Student: The target is a transcription regulator with an HTH domain, from Cyanophyceae.

Target sequence: MQNIARISGKMTLTINPESYGKLLSKYLPKVITNEAENERALSIAETLSNQSDLTPEEEQLLDLLVTLIEDFETKQYTFENNSTPLSRLHFLMEANNLRQSDLLDIFGSKGIASEVFNGKRQISKNHAVRLGARFNVDPALFLV

Starting minibinder: MTKMEKDSLDLIEFAESQKLKKKDSREVIKKMQKLENIPSEREFRLSLGLIRRLIRELKKEQQ

Predicted complex (target, then binder):
């Protein structure tokens, strides 16, 4: 049975301690310290997220798991990389079988496009917006 | 930059760094594109984790 708390101004159902305790005992969530633990947490979170309805206790557990997963993956992937706006553009182009000639309408001219692709011209904010629309991705991917 | 924007940027950088086969990169990009339509912060954060898992699985299959 779920409890509804009138004291909180936030629209949430109060979790039932016994029900939540059973979930914790069943799934044993913990701080993640290696890849295997992370894979286990992802599998549980995926299973919960695929249920048609979640109890408030299950939603709380899912929130916890997502938080623990994010904490681990943020620490795991903080090493240096060489990604640039141009390299991300090339990555998207290759995946979509696009050549530079397919994007001339975005850049306005072959000369401007050539300068962008050889690194002599930075992708402008207006170009980034058009690229974002073309690839259905956030324009920020082409600016930083 | 918003947190969601930074998370999306970090995700594409990770995908690029793994040097996946073209067809696998296309699959990853399609999943990333769906992130733009997710209204729930929790669902977005979980989707990031699931896409990272997909990238890792695809990378292992190449090795």
């Amino acid at each position: 049975m779920q409890n509804i708390a009138r004291i909180s101004g936030k629209m949430t159902l109060t979790i039932n301690p016994e029900s939540y305790g059973k979930l914790l005992s069943k799934y044993l969530p913990k701080v993640i310290t290696n890849e295997a633990e992370n894979e286990r947490a992802l599998s549980i979170a995926e299973t919960l997220s695929n249920q048609s309805d979640l109890t408030p206790e299950e939603e709380q557990l899912l929130d916890l798991l997502v938080t623990l997963i994010e904490d681990f993956e943020t620490k795991q992937y903080t090493f240096e990389n060489n990604s640039t706006p141009l390299s991300r553009l090339h990555f998207l182009m290759e995946a979509n079988n696009l050549r530079q000639s397919d994007l001339l309408d975005i850049f306005g001219s072959k000369g401007i496009a050539s300068e962008v692709f050889n690194g002599k011209r930075q992708i402008s904010k207006n170009h980034a917006v058009r690229l974002g629309a073309r690839f259905n991705v956030d324009p920020a991917l082409f600016l930083v | 930059m918003t947190k969601m924007e930074k998370d999306s940027l970090d995700l594409i950088e990770f995908a690029e760094s793994q040097k996946l086969k073209k067809k696998d990169s296309r699959e990853v990009i399609k999943k990333m594109q769906k992130l733009e339509n997710i209204p729930s912060e929790r669902e977005f954060r979980l989707s990031l984790g699931l896409i990272r898992r997909l990238i890792r699985e695809l990378k292992k299959e190449q090795q």

Tutor: Every structure and outcome here is a computed prediction, with no assay behind it.

Student: What does Lys22Val + Gly49Phe do to the binder? Lys22 contacts the target's Glu94 and hydrogen-bonds to Asn97, while Gly49 grazes its Leu42 and Glu73.

Tutor: Predicted affinity falls sharply. Val22 loses the hydrogen bond, and Phe49 presses against the target's Ile69, Glu70 and Glu73. Lost bonding or crowding could be responsible.

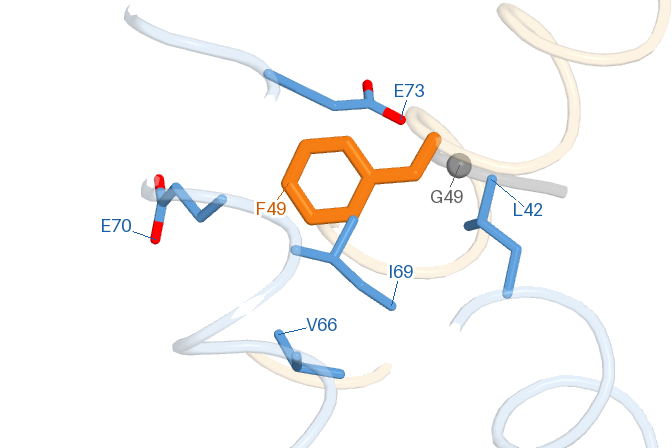
Gly49Phe near the target's Ile69, Glu70 and Glu73, with old side chains gray, new ones orange and target residues blue. In every panel, a dashed line is a polar contact in that particular model; the description keeps to bonds found in a majority of the models.

Student: And Gly49Asp alone, at that same lightly touching position?

Tutor: The prediction hardly moves. Asp49 meets the target's Ile69, perhaps offsetting repulsion from nearby Glu73. The start remains the reference.

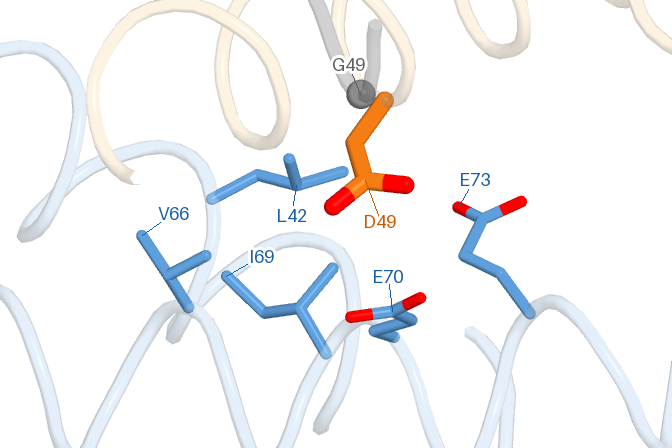
Gly49Asp near the target's Ile69 and Glu73.

Student: What about Lys3Gln + Glu5Asp? In the binder's first helix, Lys3 forms a salt bridge with the target's Glu70, and Glu5 lies near its like-charged Asp138.

Tutor: The pair is predicted to be harmless, without helping. Gln3 has no stable contact and Asp5 still faces Asp138, so that bridge looks dispensable.

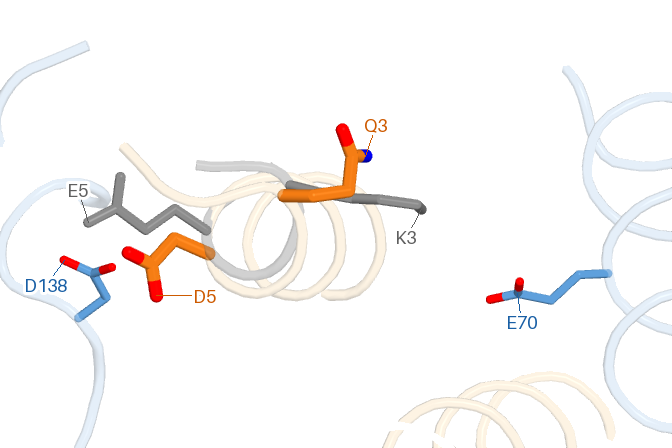
Lys3Gln and Glu5Asp with the target's Glu70 and Asp138.

Student: Leu50, in the third helix, rests against the target's Glu46. How does Leu50Asn fare?

Tutor: It is expected to hurt. Asn50 hydrogen-bonds to Glu46, but the binder's Arg56 loses its bridge to the target's Glu39. A polar bond may be poor compensation for leucine's packing and helix preference.

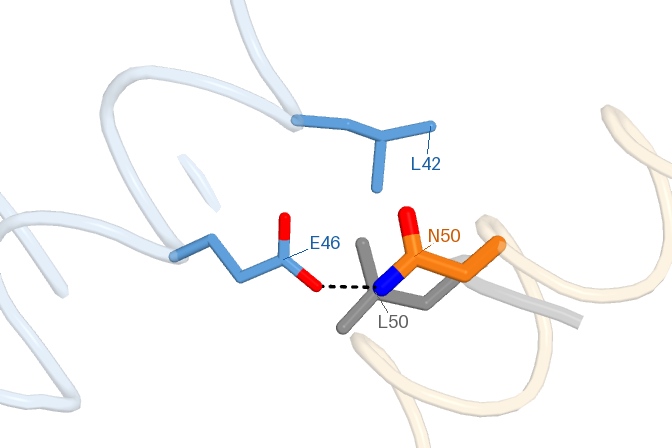
Leu50Asn beside the target's Leu42 and Glu46.

Student: Take Ser25Leu + Gln33Ile in the second helix. Ser25 touches the target's Phe91, while Gln33 lies against Asn136 and hydrogen-bonds to the Phe135 backbone.

Tutor: That brings a large predicted loss. Leu25 also reaches the target's Ala95, but Ile33 cannot make the backbone bond, and the binder's Ile12 and Ile29 leave its partner's Leu92. Either replacement might unsettle the fit.

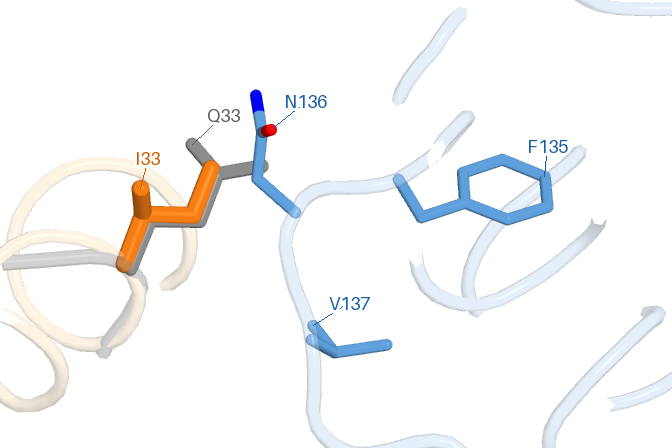
Gln33Ile beside the target's Phe135, Asn136 and Val137.

Student: And Arg52His? Arg52 lies against the target's Tyr77 and Glu73, forming a salt bridge with the latter.

Tutor: By the model, this variant is less likely to bind. His52 keeps both neighbours and trades the bridge for a hydrogen bond to Tyr77. Its short, rigid side chain may fit less well.

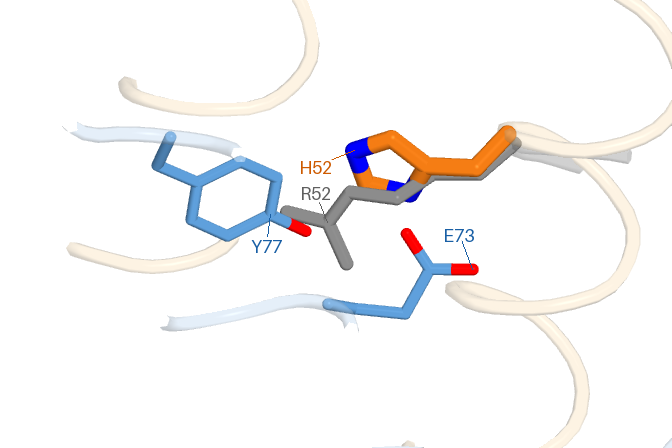
Arg52His with the target's Glu73 and Tyr77.

Student: What of Met1Phe + Glu16Asn? Met1 has no lasting contact, while Glu16 hydrogen-bonds to the target's Ser83 and Ser87 and touches Phe91.

Tutor: Predicted affinity falls. Phe1 only brushes the target's Ala140, and Asn16 keeps Phe91 but loses both serine bonds. Shorter reach is a plausible cause, though it is not isolated.

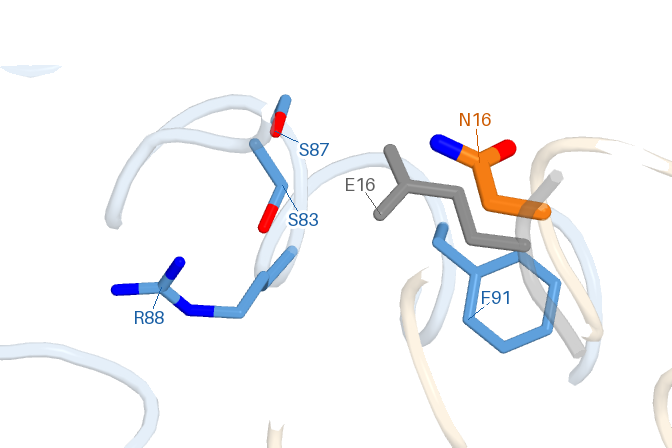
Glu16Asn near the target's Ser83, Ser87 and Phe91.

Student: Consider Gln33Glu + Leu46Phe. Gln33 bonds to the target's Phe135 backbone, and Leu46 sits on its Ala45 and Val66.

Tutor: Together they are predicted to be harmful. Glu33 lacks the amide donor and loses that bond. Phe46 spreads onto the target's Leu42 and Glu46, which the binder's Leu50 no longer touches, so bulk may contribute too.

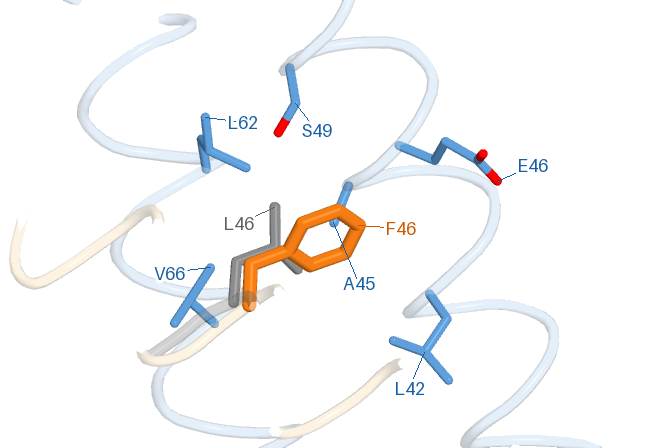
Leu46Phe among the target's Leu42, Ala45, Glu46 and Val66.

Student: How about Arg42Asn + Arg52Gln? Arg42 bridges to the target's Glu59 and Asp63 and touches Leu62, and Arg52 bridges to Glu73.

Tutor: Predicted affinity holds about level. The bridges go, but Asn42 still touches Leu62 and Asp63, and Gln52 hydrogen-bonds to the target's Tyr77. His52 made the same trade, so lost charge alone probably doesn't explain its result.

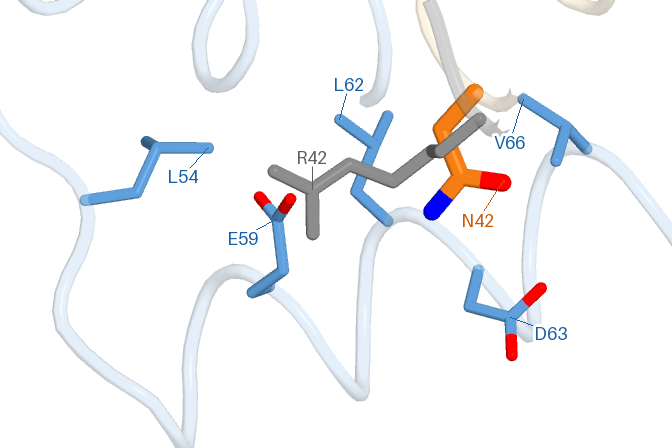
Arg42Asn near the target's Glu59, Leu62 and Asp63.

Student: And Ile12Thr + Arg56Leu? Ile12 nestles among the target's Arg88, Phe91, Leu92 and Leu141. Arg56 bridges to its Glu35, Glu39 and Glu73 and hydrogen-bonds to Tyr77.

Tutor: This is a predicted loss. Thr12 keeps only Phe91 and Leu141, and Leu56 just skims Glu35. Both hydrophobic packing and charge pairing shrink, and either could matter.

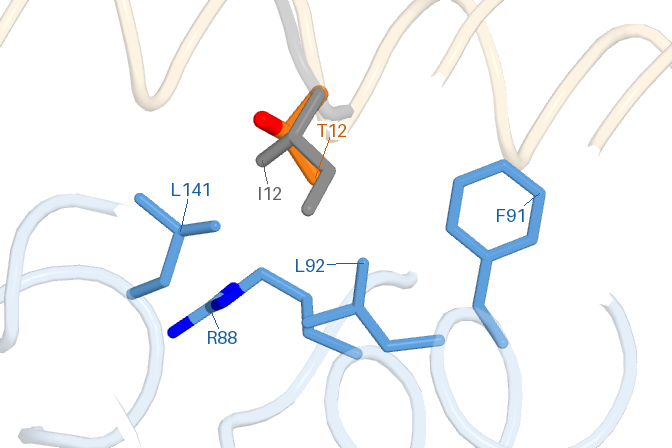
Ile12Thr among the target's Arg88, Phe91, Leu92 and Leu141.

Student: Ser8 scarcely reaches the target's Leu141. What does Ser8Leu do?

Tutor: It is expected to make little difference. Leu8 only grazes Leu141 and Asp138, probably burying little surface.

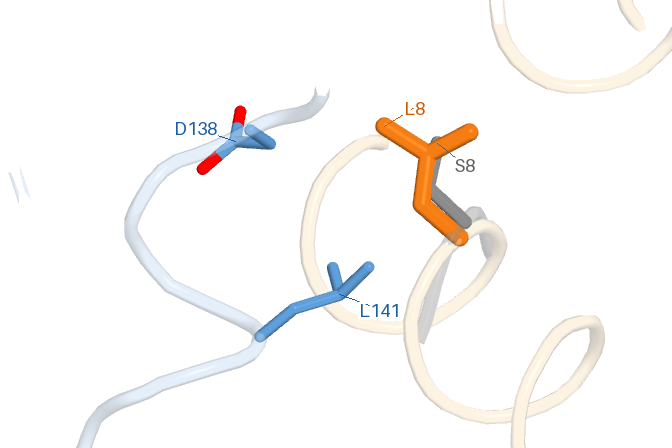
Ser8Leu near the target's Asp138 and Leu141.

Student: What about Lys22Arg + Arg52Ser? Lys22 meets the target's Glu94 and Asn97, and Arg52 its Glu73 and Tyr77.

Tutor: The variant is far less likely to bind, by the model, which cannot place it reliably. There are no trustworthy contacts to explain why, or to single out either replacement.

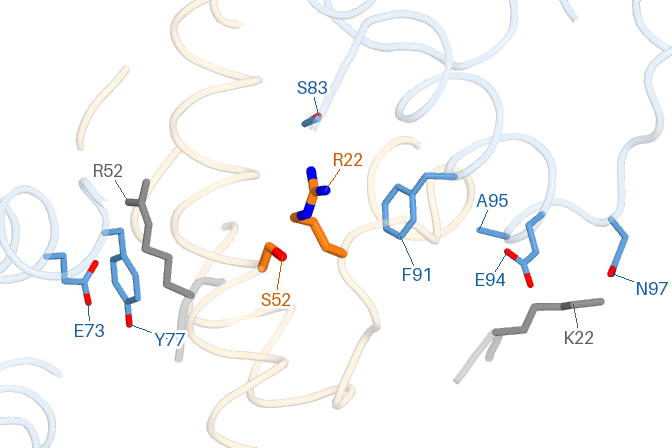
Lys22Arg and Arg52Ser, laid onto the earlier design's pose, with the target's Glu73, Tyr77, Glu94 and Asn97.

Student: Take Glu13Gln + Glu36Gln. Glu13 bridges to the target's Arg88, hydrogen-bonds to Asn81 and touches Ser83. Glu36 rests on the target's Val137, near Asp138.

Tutor: Predicted affinity rises, and this becomes the reference. Gln13 gives up the bridge, keeps the Asn81 bond and adds contact with the target's Phe79. Gln36 hydrogen-bonds to Asn136 and to the backbone at Asn136 and Asp138. Swapping a repelled charge for a donor plausibly helps, but the credit belongs to the pair.

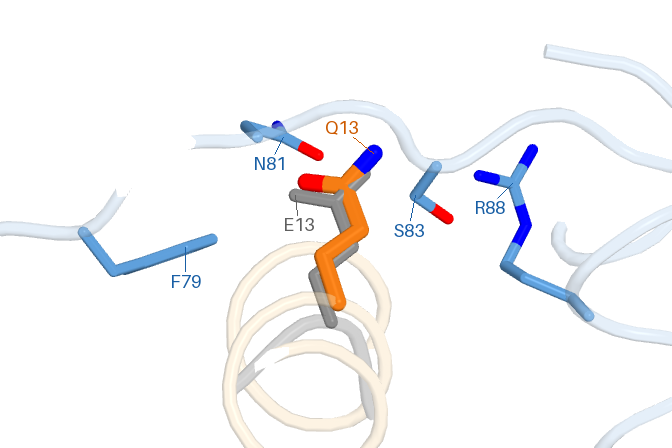
Glu13Gln with the target's Phe79, Asn81, Ser83 and Arg88.

Student: On that reference, how does Gln13Leu + Leu46Phe fare? Gln13 contacts the target's Phe79, Asn81 and Ser83, and Leu46 its Ala45 and Val66.

Tutor: The predicted loss is large. Leu13 touches Phe79 and Arg88 but forfeits the Asn81 bond, while Phe46 leaves Val66 and adds the target's Leu42 and Glu46. Both variants with Phe46 lose ground, which casts suspicion on it, though it never appears alone.

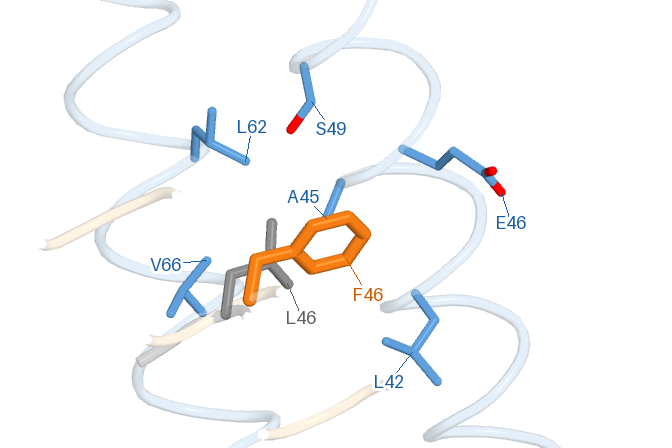
Leu46Phe with the target's Leu42, Ala45, Glu46 and Val66.

Student: And Ile12Phe, where isoleucine meets the target's Arg88, Phe91, Leu92 and Leu141?

Tutor: It is expected to help, and it is carried into the new reference. Phe12 keeps the same neighbours, and the binder's Leu9 now reaches Leu141. The larger ring probably fills this mostly hydrophobic patch better.

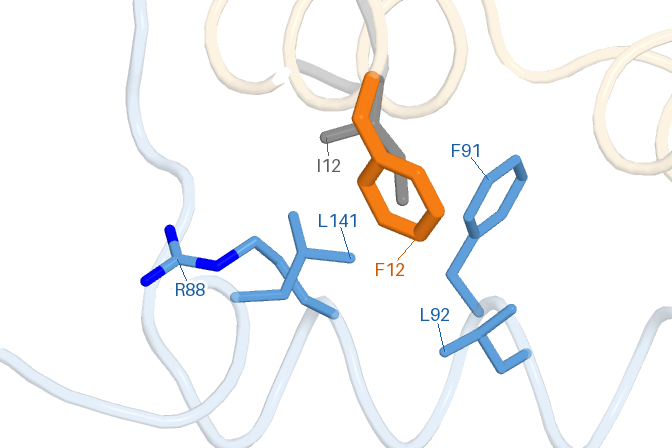
Ile12Phe against the target's Arg88, Phe91, Leu92 and Leu141.

Student: What of Met32Ile + Leu48Ile? Neither original residue stays in contact with the target.

Tutor: Predicted affinity is essentially unchanged, so the reference stands. Neither isoleucine engages the target, consistent with conservative replacements outside the interface.

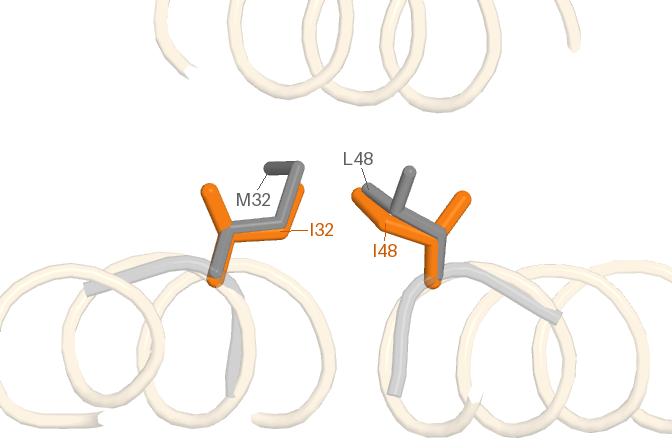
Met32Ile and Leu48Ile, with no target residue close enough to be drawn.

Student: Ala15 only brushes the target's Phe91 in the reference. What does Ala15Leu do?

Tutor: It is predicted to be harmful. Leu15 does settle against Phe91, but the binder's Gln13 loses the target's Phe79 and Asn81. The added bulk may shift the first helix.

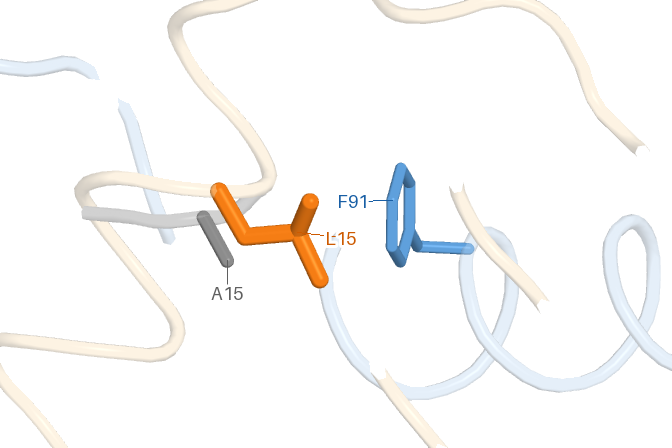
Ala15Leu beside the target's Phe91.

Student: Which design comes out best overall?

Tutor: The one carrying Ile12Phe + Glu13Gln + Glu36Gln, a large predicted gain over the start, with a confidently modelled interface.

Final sequence: MTKMEKDSLDLFQFAESQKLKKKDSREVIKKMQKLQNIPSEREFRLSLGLIRRLIRELKKEQQ

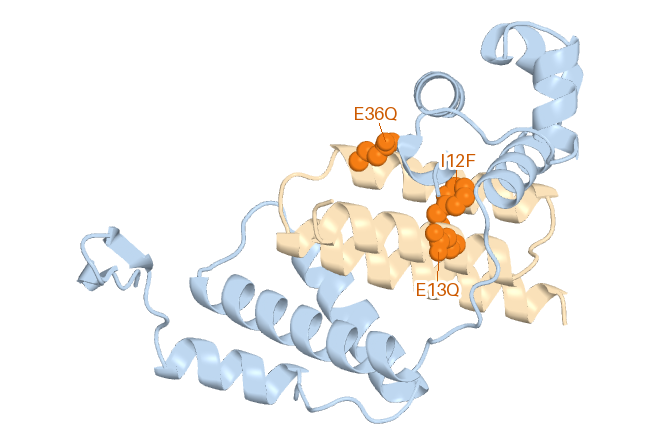
The final complex, with the target pale blue, the binder pale orange and side chains that differ from the start as orange spheres.

Student: So what does this target want from a binder?

Tutor: The predictions favor an aromatic residue at binder position 12, filling the patch around the target's Phe91, Leu92 and Leu141, with the binder's Ile29 alongside. Around it they favor hydrogen-bonding side chains: Gln13 for the target's Asn81, Glu16 for Ser83 and Ser87, and Gln33 and Gln36 for the backbone at Phe135 and Asn136. That support comes mostly from paired replacements.

On the third helix, they favor keeping Leu46 and Leu50 for packing and Arg56 facing the target's acidic residues. The bridges from the binder's Lys3, Arg42 and Arg52 look less essential. The predictions argue against Leu15, Asn50 and His52 and, less certainly, against phenylalanine at 46 or 49, replacing Lys22, or giving up the hydrogen bonds around the hydrophobic patch.